# Interface review of a minibinder against a heme NO-binding protein

Target, a heme NO-binding protein from Verrucomicrobiota, or one domain of it: MYGLVNKAVQGLVIENYGEETWDKIRERANVDVEMFISNESYKDSLTYDLLVAASEIVNQPASELLRLLGHYWITEIAVQHYGAMMDAGGNSFVEFMRNLPNFHGRVAMIFPNLKPPTFTILKEEKNSLHLVYESARNGLEMFVVGLLEGLAKRHGIKIKIDQSEFKSTQPVEGVNQTLFLVSWDSIS

Starting binder, 88 residues: NESFEEAVEYLRKKARELFKDLIDIGENGFSEEKWEKKIREYKEAIEEFAEENEDDEKVVDKADSFLLVADEFKDPKNFFSMLPFAEA

Folding the sequences together gives this model.
């Protein structure tokens, strides 16, 4: 993962629990890196070790920390670190999700050995999306939930997300598949 | 062939440099002018490469596909909102 992900974990921990707790988490995770470089690549195990250590020290499920991380990224990091207002007047939530495969397609062109996740809209209804999440990375479903919730909030809607196992006719070994049933109230 | 593979590697290198530079701009004094300048420099490099290889249709077609990278990354708000989905 890029260092900006690890910086996001650090920022989430410091803001909610303080720097002393971050120091304990870093020590427990055996992470010797004191300053993450945002555009440098780090091993995925470093990020997972931080999340496991954080979960143990702050007495919260790692899934809940991942959900908070997703919210933190969309709502706090984008506003604080990039100086641009994350404008809800641009694409709608649905238009954002429709364009996401194009972004991932460009990332895959740049990094041919990287297997980026895929987000496929199976069904689009007036107030719902059936979204398939596929990733080679394990256990990030709740991070995606947090990202979706934060993104939807930025676009002025409150979503409900129900997870289920995706039953593919062509399952791919080493790739996790999750169905997100995303819905929201009709606001005419 | 080896000439086409070399062209693809050049194009990927330029796109990777852009991707890393855009992340750095976001952290180190973001401005729309810096963002637009990096996008423009990338586009100019790809277009120049296509001109240098104008007789090779496969290379030109590949260079054209790499110009789509610039279009996708042109809006910093979209870039930073979609980036964490690429890490998931």

The site centers on a hydrophobic pocket lined by target Trp73, Phe96, Leu100, Phe119 and Leu147, which holds the binder's C-terminal helix 4. Binder helix 3 lies along target Asn102 to Ile110, while helix 1 runs from target Pro112 toward Ser38 and Lys7. The structures here are modeled, so every effect on binding is a prediction and not a measurement. Each trial mutates the best design so far, called the reference, and is compared with it.

## The pocket and its edge

Trial 1 is G26M/F80L/F85M. Binder Gly26 grazes target His81 and Tyr82, Phe80 makes a backbone hydrogen bond to target Trp73, and Phe85 sits among target Phe96, Leu100, Phe119, Leu147 and Leu148. Introduced into this binder, the set is a large setback for predicted binding. Met26 and Leu80 both pick up contacts, but binder Met85 loses target Leu148 and a backbone hydrogen bond to His104. Poorer pocket filling is a plausible cause, though it is not isolated.

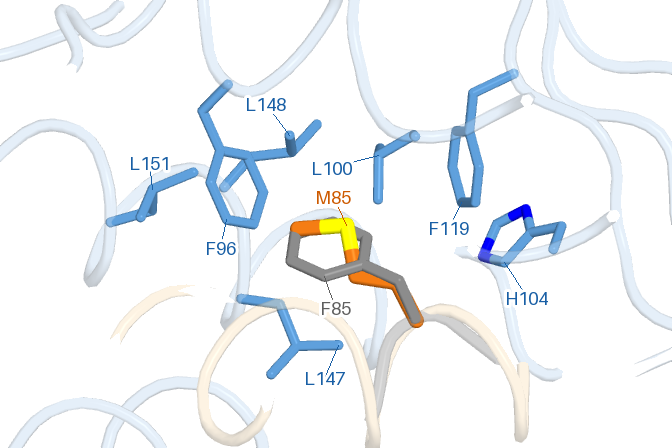
F85M among target Phe96, Leu100, Phe119 and Leu148, with the old side chain gray, the new one orange and target residues blue. Only one of the repeated predictions is pictured each time, with dashes for its possible hydrogen bonds; the text counts only contacts that most of the models share.

Trial 2, E87F, replaces a glutamate that touches target Met1 and Val5 and forms a salt bridge with Arg137. Once it is introduced, the modeled interaction strengthens. The ring gives up the salt bridge and settles against target Tyr2, Leu4, Val5, Trp73 and Leu114. Covering these nonpolar groups appears to be worth more than the charge pair. This design becomes the reference.

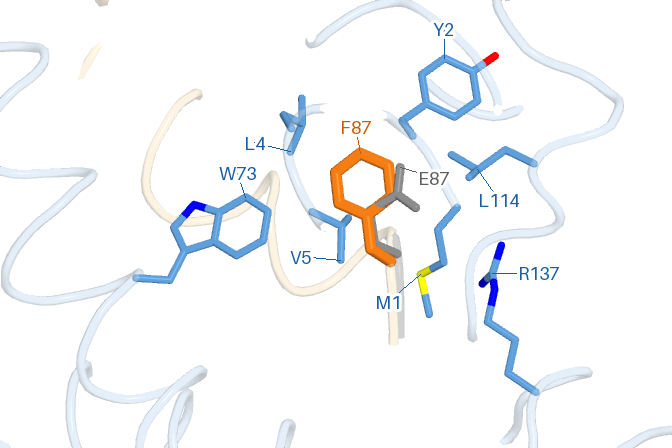
E87F with target Tyr2, Leu4, Val5, Trp73 and Arg137.

## The flanking helices and the C terminus

Trial 3 is E72Y, on helix 3, where the glutamate lies against target Asn102, Phe103 and Arg106. The models indicate that it probably impairs binding. Tyrosine keeps the same neighbors, while hydrogen bonds from binder Arg16 and Ser81 disappear. Removing a negative charge beside target Arg106 may be part of the cost.

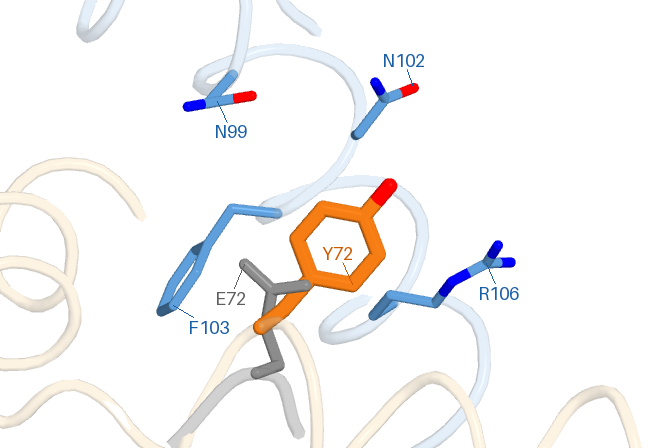
E72Y beside target Asn102, Phe103 and Arg106.

Trial 4 is R12N/F66L. Binder Arg12 hydrogen bonds to the backbone of target Met109 and rests on Ile110 and Pro112; binder Phe66 also meets Met109. Predicted affinity goes down. Leu66 retains its partner, but Asn12 hardly reaches the target, suggesting that length matters there.

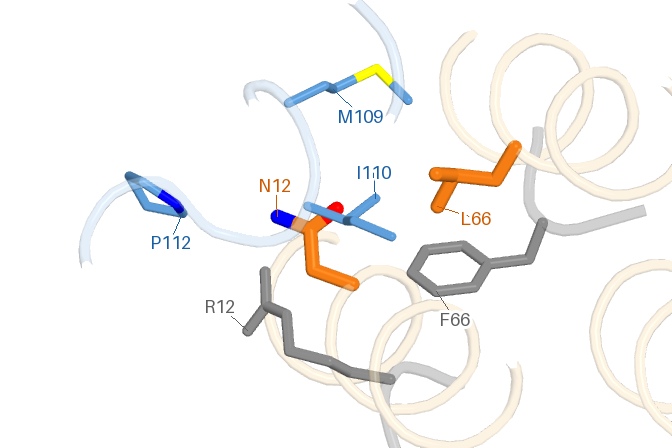
R12N/F66L near target Met109, Ile110 and Pro112.

Trial 5, A88L, enlarges the terminal alanine, which touches target Tyr133 and Phe143 and hydrogen bonds through its backbone to Tyr133 and Ser135. On this target, the prediction is a probable impairment. Leucine keeps those interactions and adds target Leu140 and Val144, yet binder Arg16, Phe73 and Phe80 lose interactions elsewhere. Bulk at the tip may shift how the binder sits.

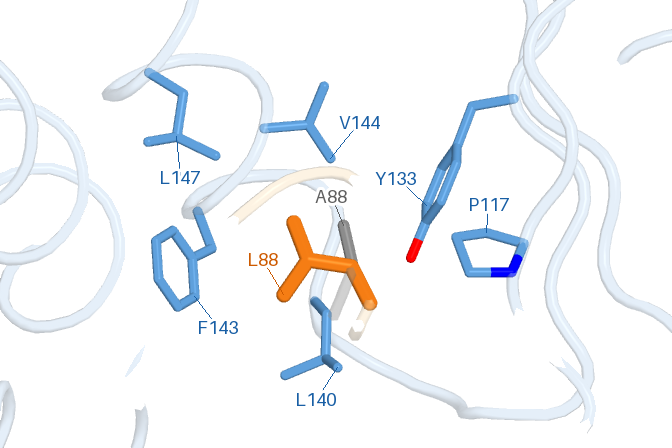
A88L among target Tyr133, Leu140, Phe143 and Val144.

Trial 6 is A15Y/K77F/F85L. Binder Ala15 touches target Ile110, Lys77 lies on target Tyr82 and Met86, and Phe85 occupies the pocket. The combination is strongly unfavorable for predicted binding. The binder cannot be placed reliably, so there are no contacts to explain the loss.

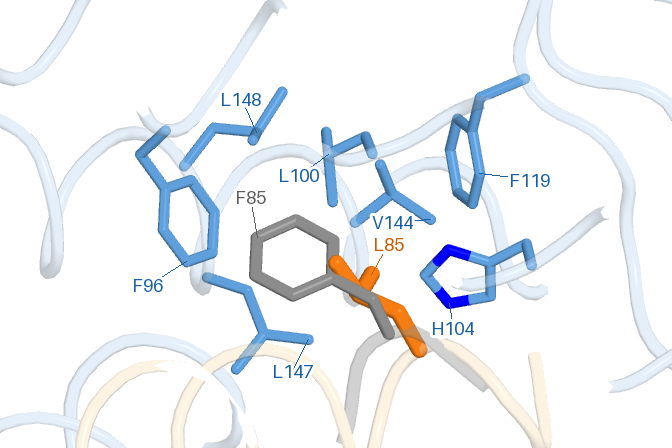
F85L with target Phe96, Leu100, Phe119 and Leu147.

Trial 7 is R16Q/K20F, both on helix 1. Binder Arg16 contacts target Ile110 and Phe111, with a hydrogen bond to the Ile110 backbone, and binder Lys20 touches target Asn39. Introduced together, they are an improvement for predicted binding. Gln16 preserves the arginine's interactions, and Phe20 spreads across target Tyr2, Ser38, Asn39 and Phe111. Added aromatic packing or reduced positive charge could account for the gain. Both mutations join E87F in the reference.

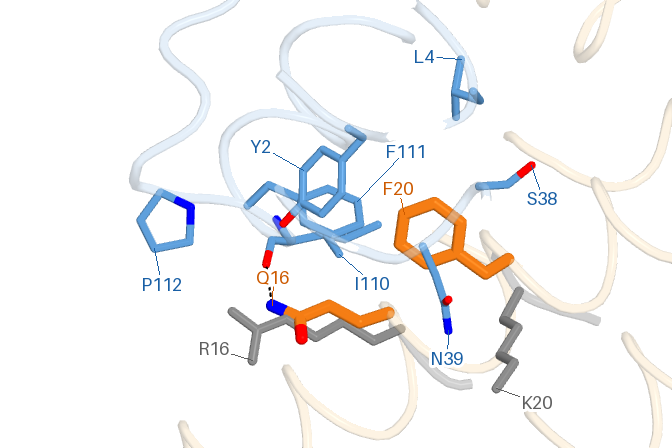
R16Q/K20F with target Tyr2, Asn39, Ile110 and Phe111.

Trial 8 is R12M/A15P/F73L. All three original residues touch target Ile110, with Arg12 also reaching target Pro112 and Phe73 target Phe103. Once the mutations are in, the computed interaction weakens. Met12 keeps only target Pro112, and Leu73 merely brushes target Phe103. Pro15 maintains its contact, but proline lacks a backbone hydrogen bond donor and may distort helix 1.

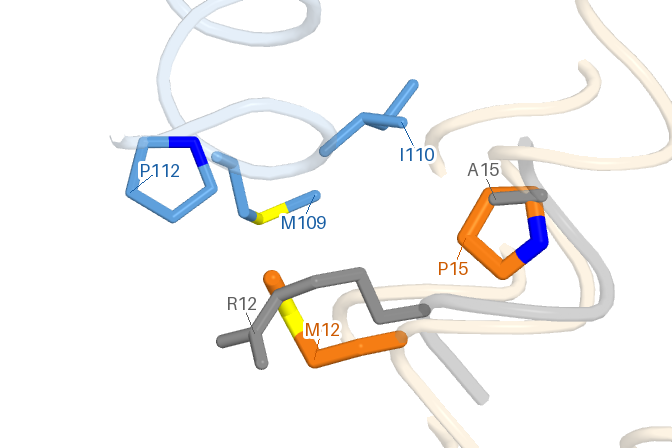
R12M/A15P beside target Met109, Ile110 and Pro112.

Trial 9, R12S/F66M/A88I, changes the arginine on target Ile110 and Pro112, the phenylalanine on target Met109 and the alanine by target Tyr133 and Phe143. By prediction, it probably impairs binding, and by a wide margin. Ser12 falls almost out of contact, while Met66 keeps its partner. Ile88 reaches target Phe119, Leu140 and Val144, but binder Phe87 loses target Val5. A short residue at 12 and a crowded tip could both contribute.

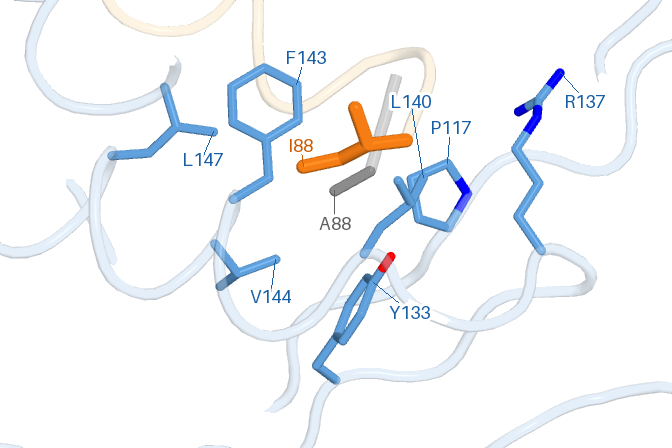
A88I among target Tyr133, Leu140, Phe143 and Val144.

Trial 10 is E27A/F66M/V69I. Binder Glu27 forms a salt bridge with target Lys7 and a hydrogen bond with Ser38; binder Phe66 and Val69 meet target Met109 and Ile110, respectively. Expected affinity drops. Ile69 adds target Arg106, but Ala27 loses both polar links and Met66 scarcely touches its partner. The losses seem to outweigh the extra packing.

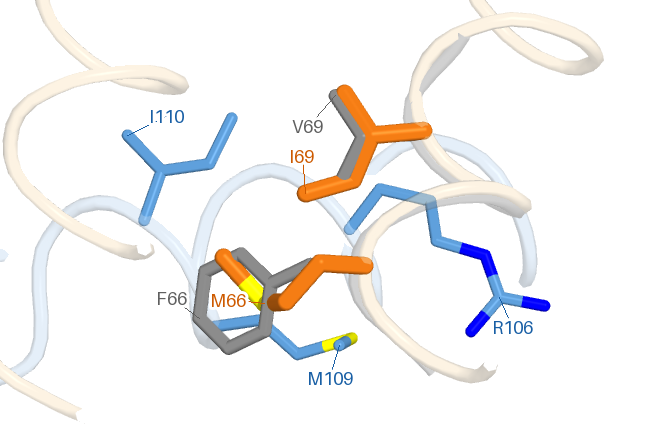
F66M/V69I against target Arg106, Met109 and Ile110.

## Along helix 4 and its neighbors

Trial 11, A86L, replaces an alanine whose backbone hydrogen bonds to target His104 and Arg137. On this target, the predicted result is a probable wash, and the reference stands. Leucine lies against target Phe103, His104 and Val107 but lacks those hydrogen bonds, so gains and losses may cancel.

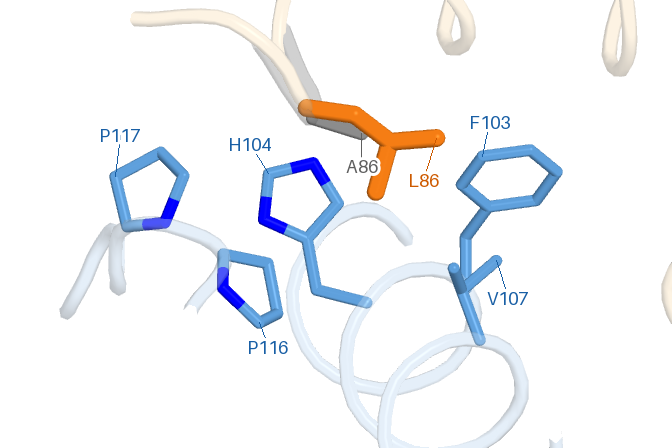
A86L beside target Phe103, His104 and Val107.

Trial 12 is F19L/F80L. Binder Phe19 rests on target Phe111, and Phe80 on target Ala78 and His81. The pair is unfavorable for modeled binding. Leu19 keeps its partner, and Leu80 trades target His81 for Tyr82. Leucine may cover these aromatic neighbors less well than a flat ring does, although the contacts alone explain little.

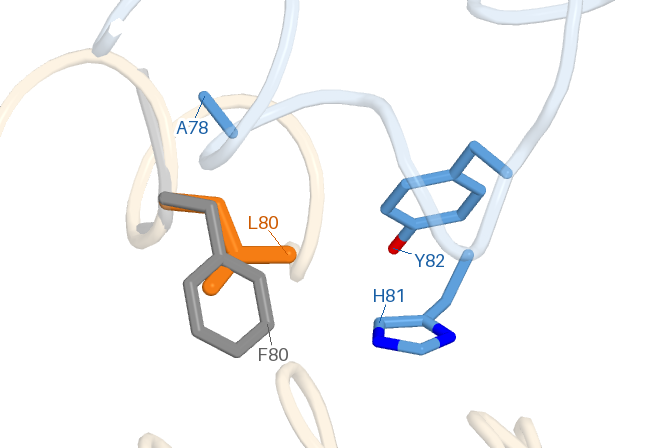
F80L with target Ala78, His81 and Tyr82.

Trial 13 is F66L/M82F. Binder Phe66 meets target Met109, and Met82 fits among target Phe96, Asn99, Leu100 and Phe103. Introduced into the reference, the pair is a setback for predicted binding. Both positions keep their partners, leaving the cause unclear. A rigid ring may fit less easily than flexible methionine.

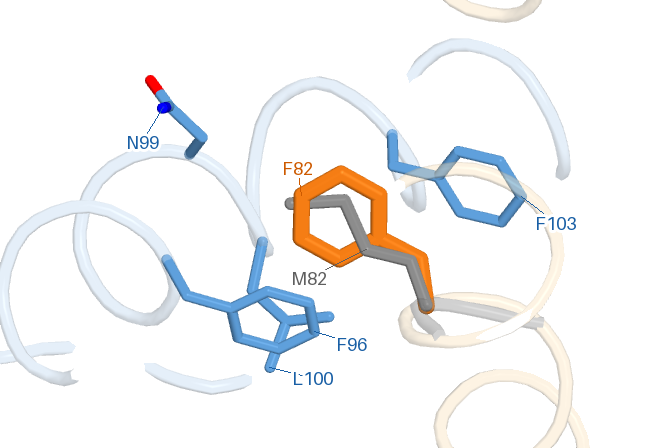
M82F among target Phe96, Asn99, Leu100 and Phe103.

Trial 14, L68F/F85V, alters the leucine on target Arg106 and the phenylalanine spanning the pocket. With these mutations in place, the predicted interaction weakens. Phe68 stays on the arginine. Val85 touches target Leu100, His104 and Phe119 but no longer Phe96, Leu147 or Leu148, which again suggests an underfilled pocket.

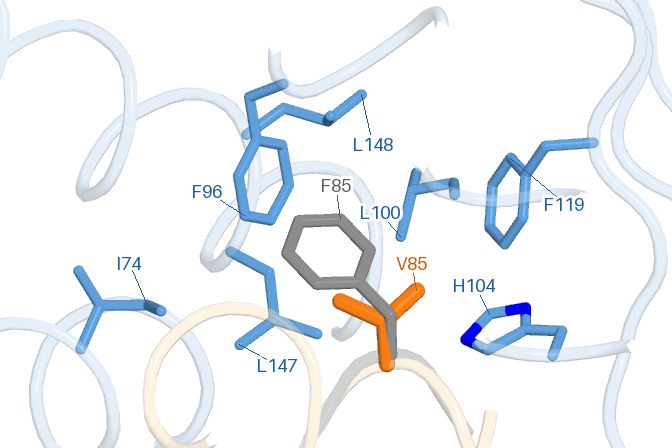
F85V with target Phe96, Leu100, His104 and Phe119.

Trial 15 is A15G/S81L/A86L. Binder Ala15 touches target Ile110, Ser81 touches target Phe96 and hydrogen bonds to Arg154, and the binder's Ala86 backbone bonds to target His104 and Arg137. In the models, this set probably improves binding. Leu81 exchanges its hydrogen bond for packing among target Ile74, Tyr82 and Phe96. Leu86 meets target His104, Val107 and Pro116, while Gly15 nearly loses contact. Since A86L alone is neutral, the nonpolar contacts at 81 are an attractive explanation, but the mutations may act together. All three enter the reference.

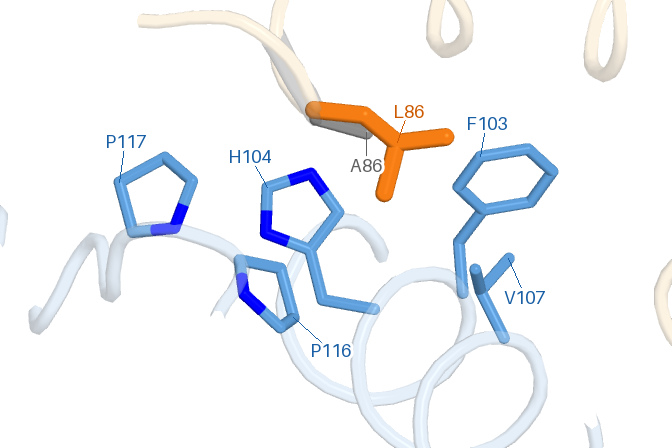
A86L with target His104, Val107 and Pro116.

Trial 16 is L81P/M82Q/F87D. Binder Leu81 and Met82 share target Phe96, and Phe87 covers target Leu4, Val5 and Trp73. Computed affinity falls sharply. Pro81 retains only target Phe96, Gln82 brings an amide among nonpolar residues, and Asp87 restores the salt bridge to target Arg137 while leaving Leu4 and Trp73. Lost hydrophobic burial and a proline within helix 4 are both likely costs.

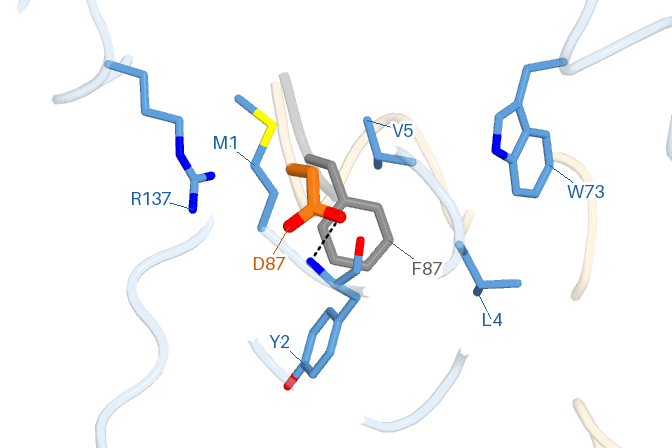
F87D with target Met1, Val5, Trp73 and Arg137.

Trial 17 is R12F/E72L/F85I. Binder Arg12 lies on target Ile110 and Pro112, Glu72 on target Asn102, Phe103 and Arg106, and Phe85 in the pocket. On this target, the prediction is a probable impairment, and a large one. Phe12 and Leu72 keep the same partners, whereas Ile85 gains target His104 but loses Leu147 and Leu148. Shorter reach in the pocket and the missing charge at 72 may both matter.

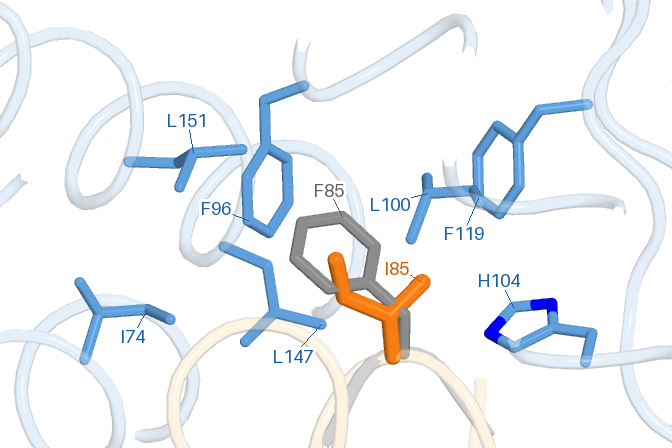
F85I with target Phe96, Leu100, His104, Phe119 and Leu147.

## The whole interface

The best design comes from trial 15 and carries A15G/R16Q/K20F/S81L/A86L/E87F. It is predicted to bind far better than the starting binder, and its interface is modeled with confidence.

Its sequence: NESFEEAVEYLRKKGQELFFDLIDIGENGFSEEKWEKKIREYKEAIEEFAEENEDDEKVVDKADSFLLVADEFKDPKNFFLMLPFLFA

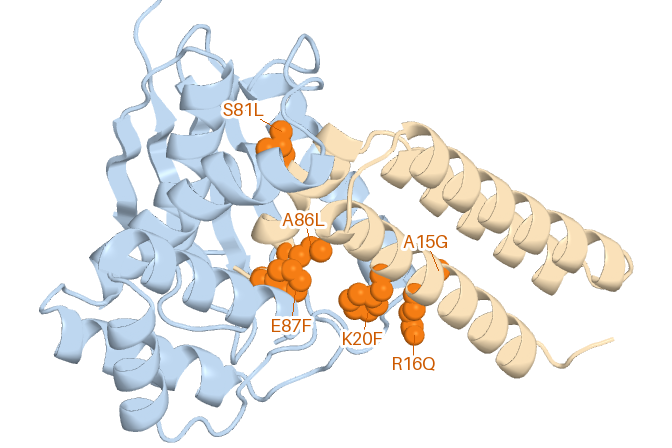
The final complex, with the target pale blue, the binder pale orange and side chains that differ from the start as orange spheres.

The predictions favor a hydrophobic helix 4 shaped closely to the pocket. Single mutations give the clearest guidance: phenylalanine over glutamate at binder position 87, alanine over leucine at 88, and, on helix 3, glutamate over tyrosine at 72, beside target Arg106. Position 86 accepts alanine or leucine.

Grouped mutations support keeping binder Phe85, since every set that replaces it fares worse. With the same caution, they favor leucine at 81, methionine at 82, glutamine at 16 with phenylalanine at 20, and aromatic rings at 19, 66, 73 and 80. They also favor the long binder Arg12, and binder Glu27 paired with target Lys7.

The models argue against acidic residues at 87, aliphatic replacements at 85, bulk at 88 and, tentatively, proline within the contacting helices. Touching more of the target does not by itself raise predicted affinity.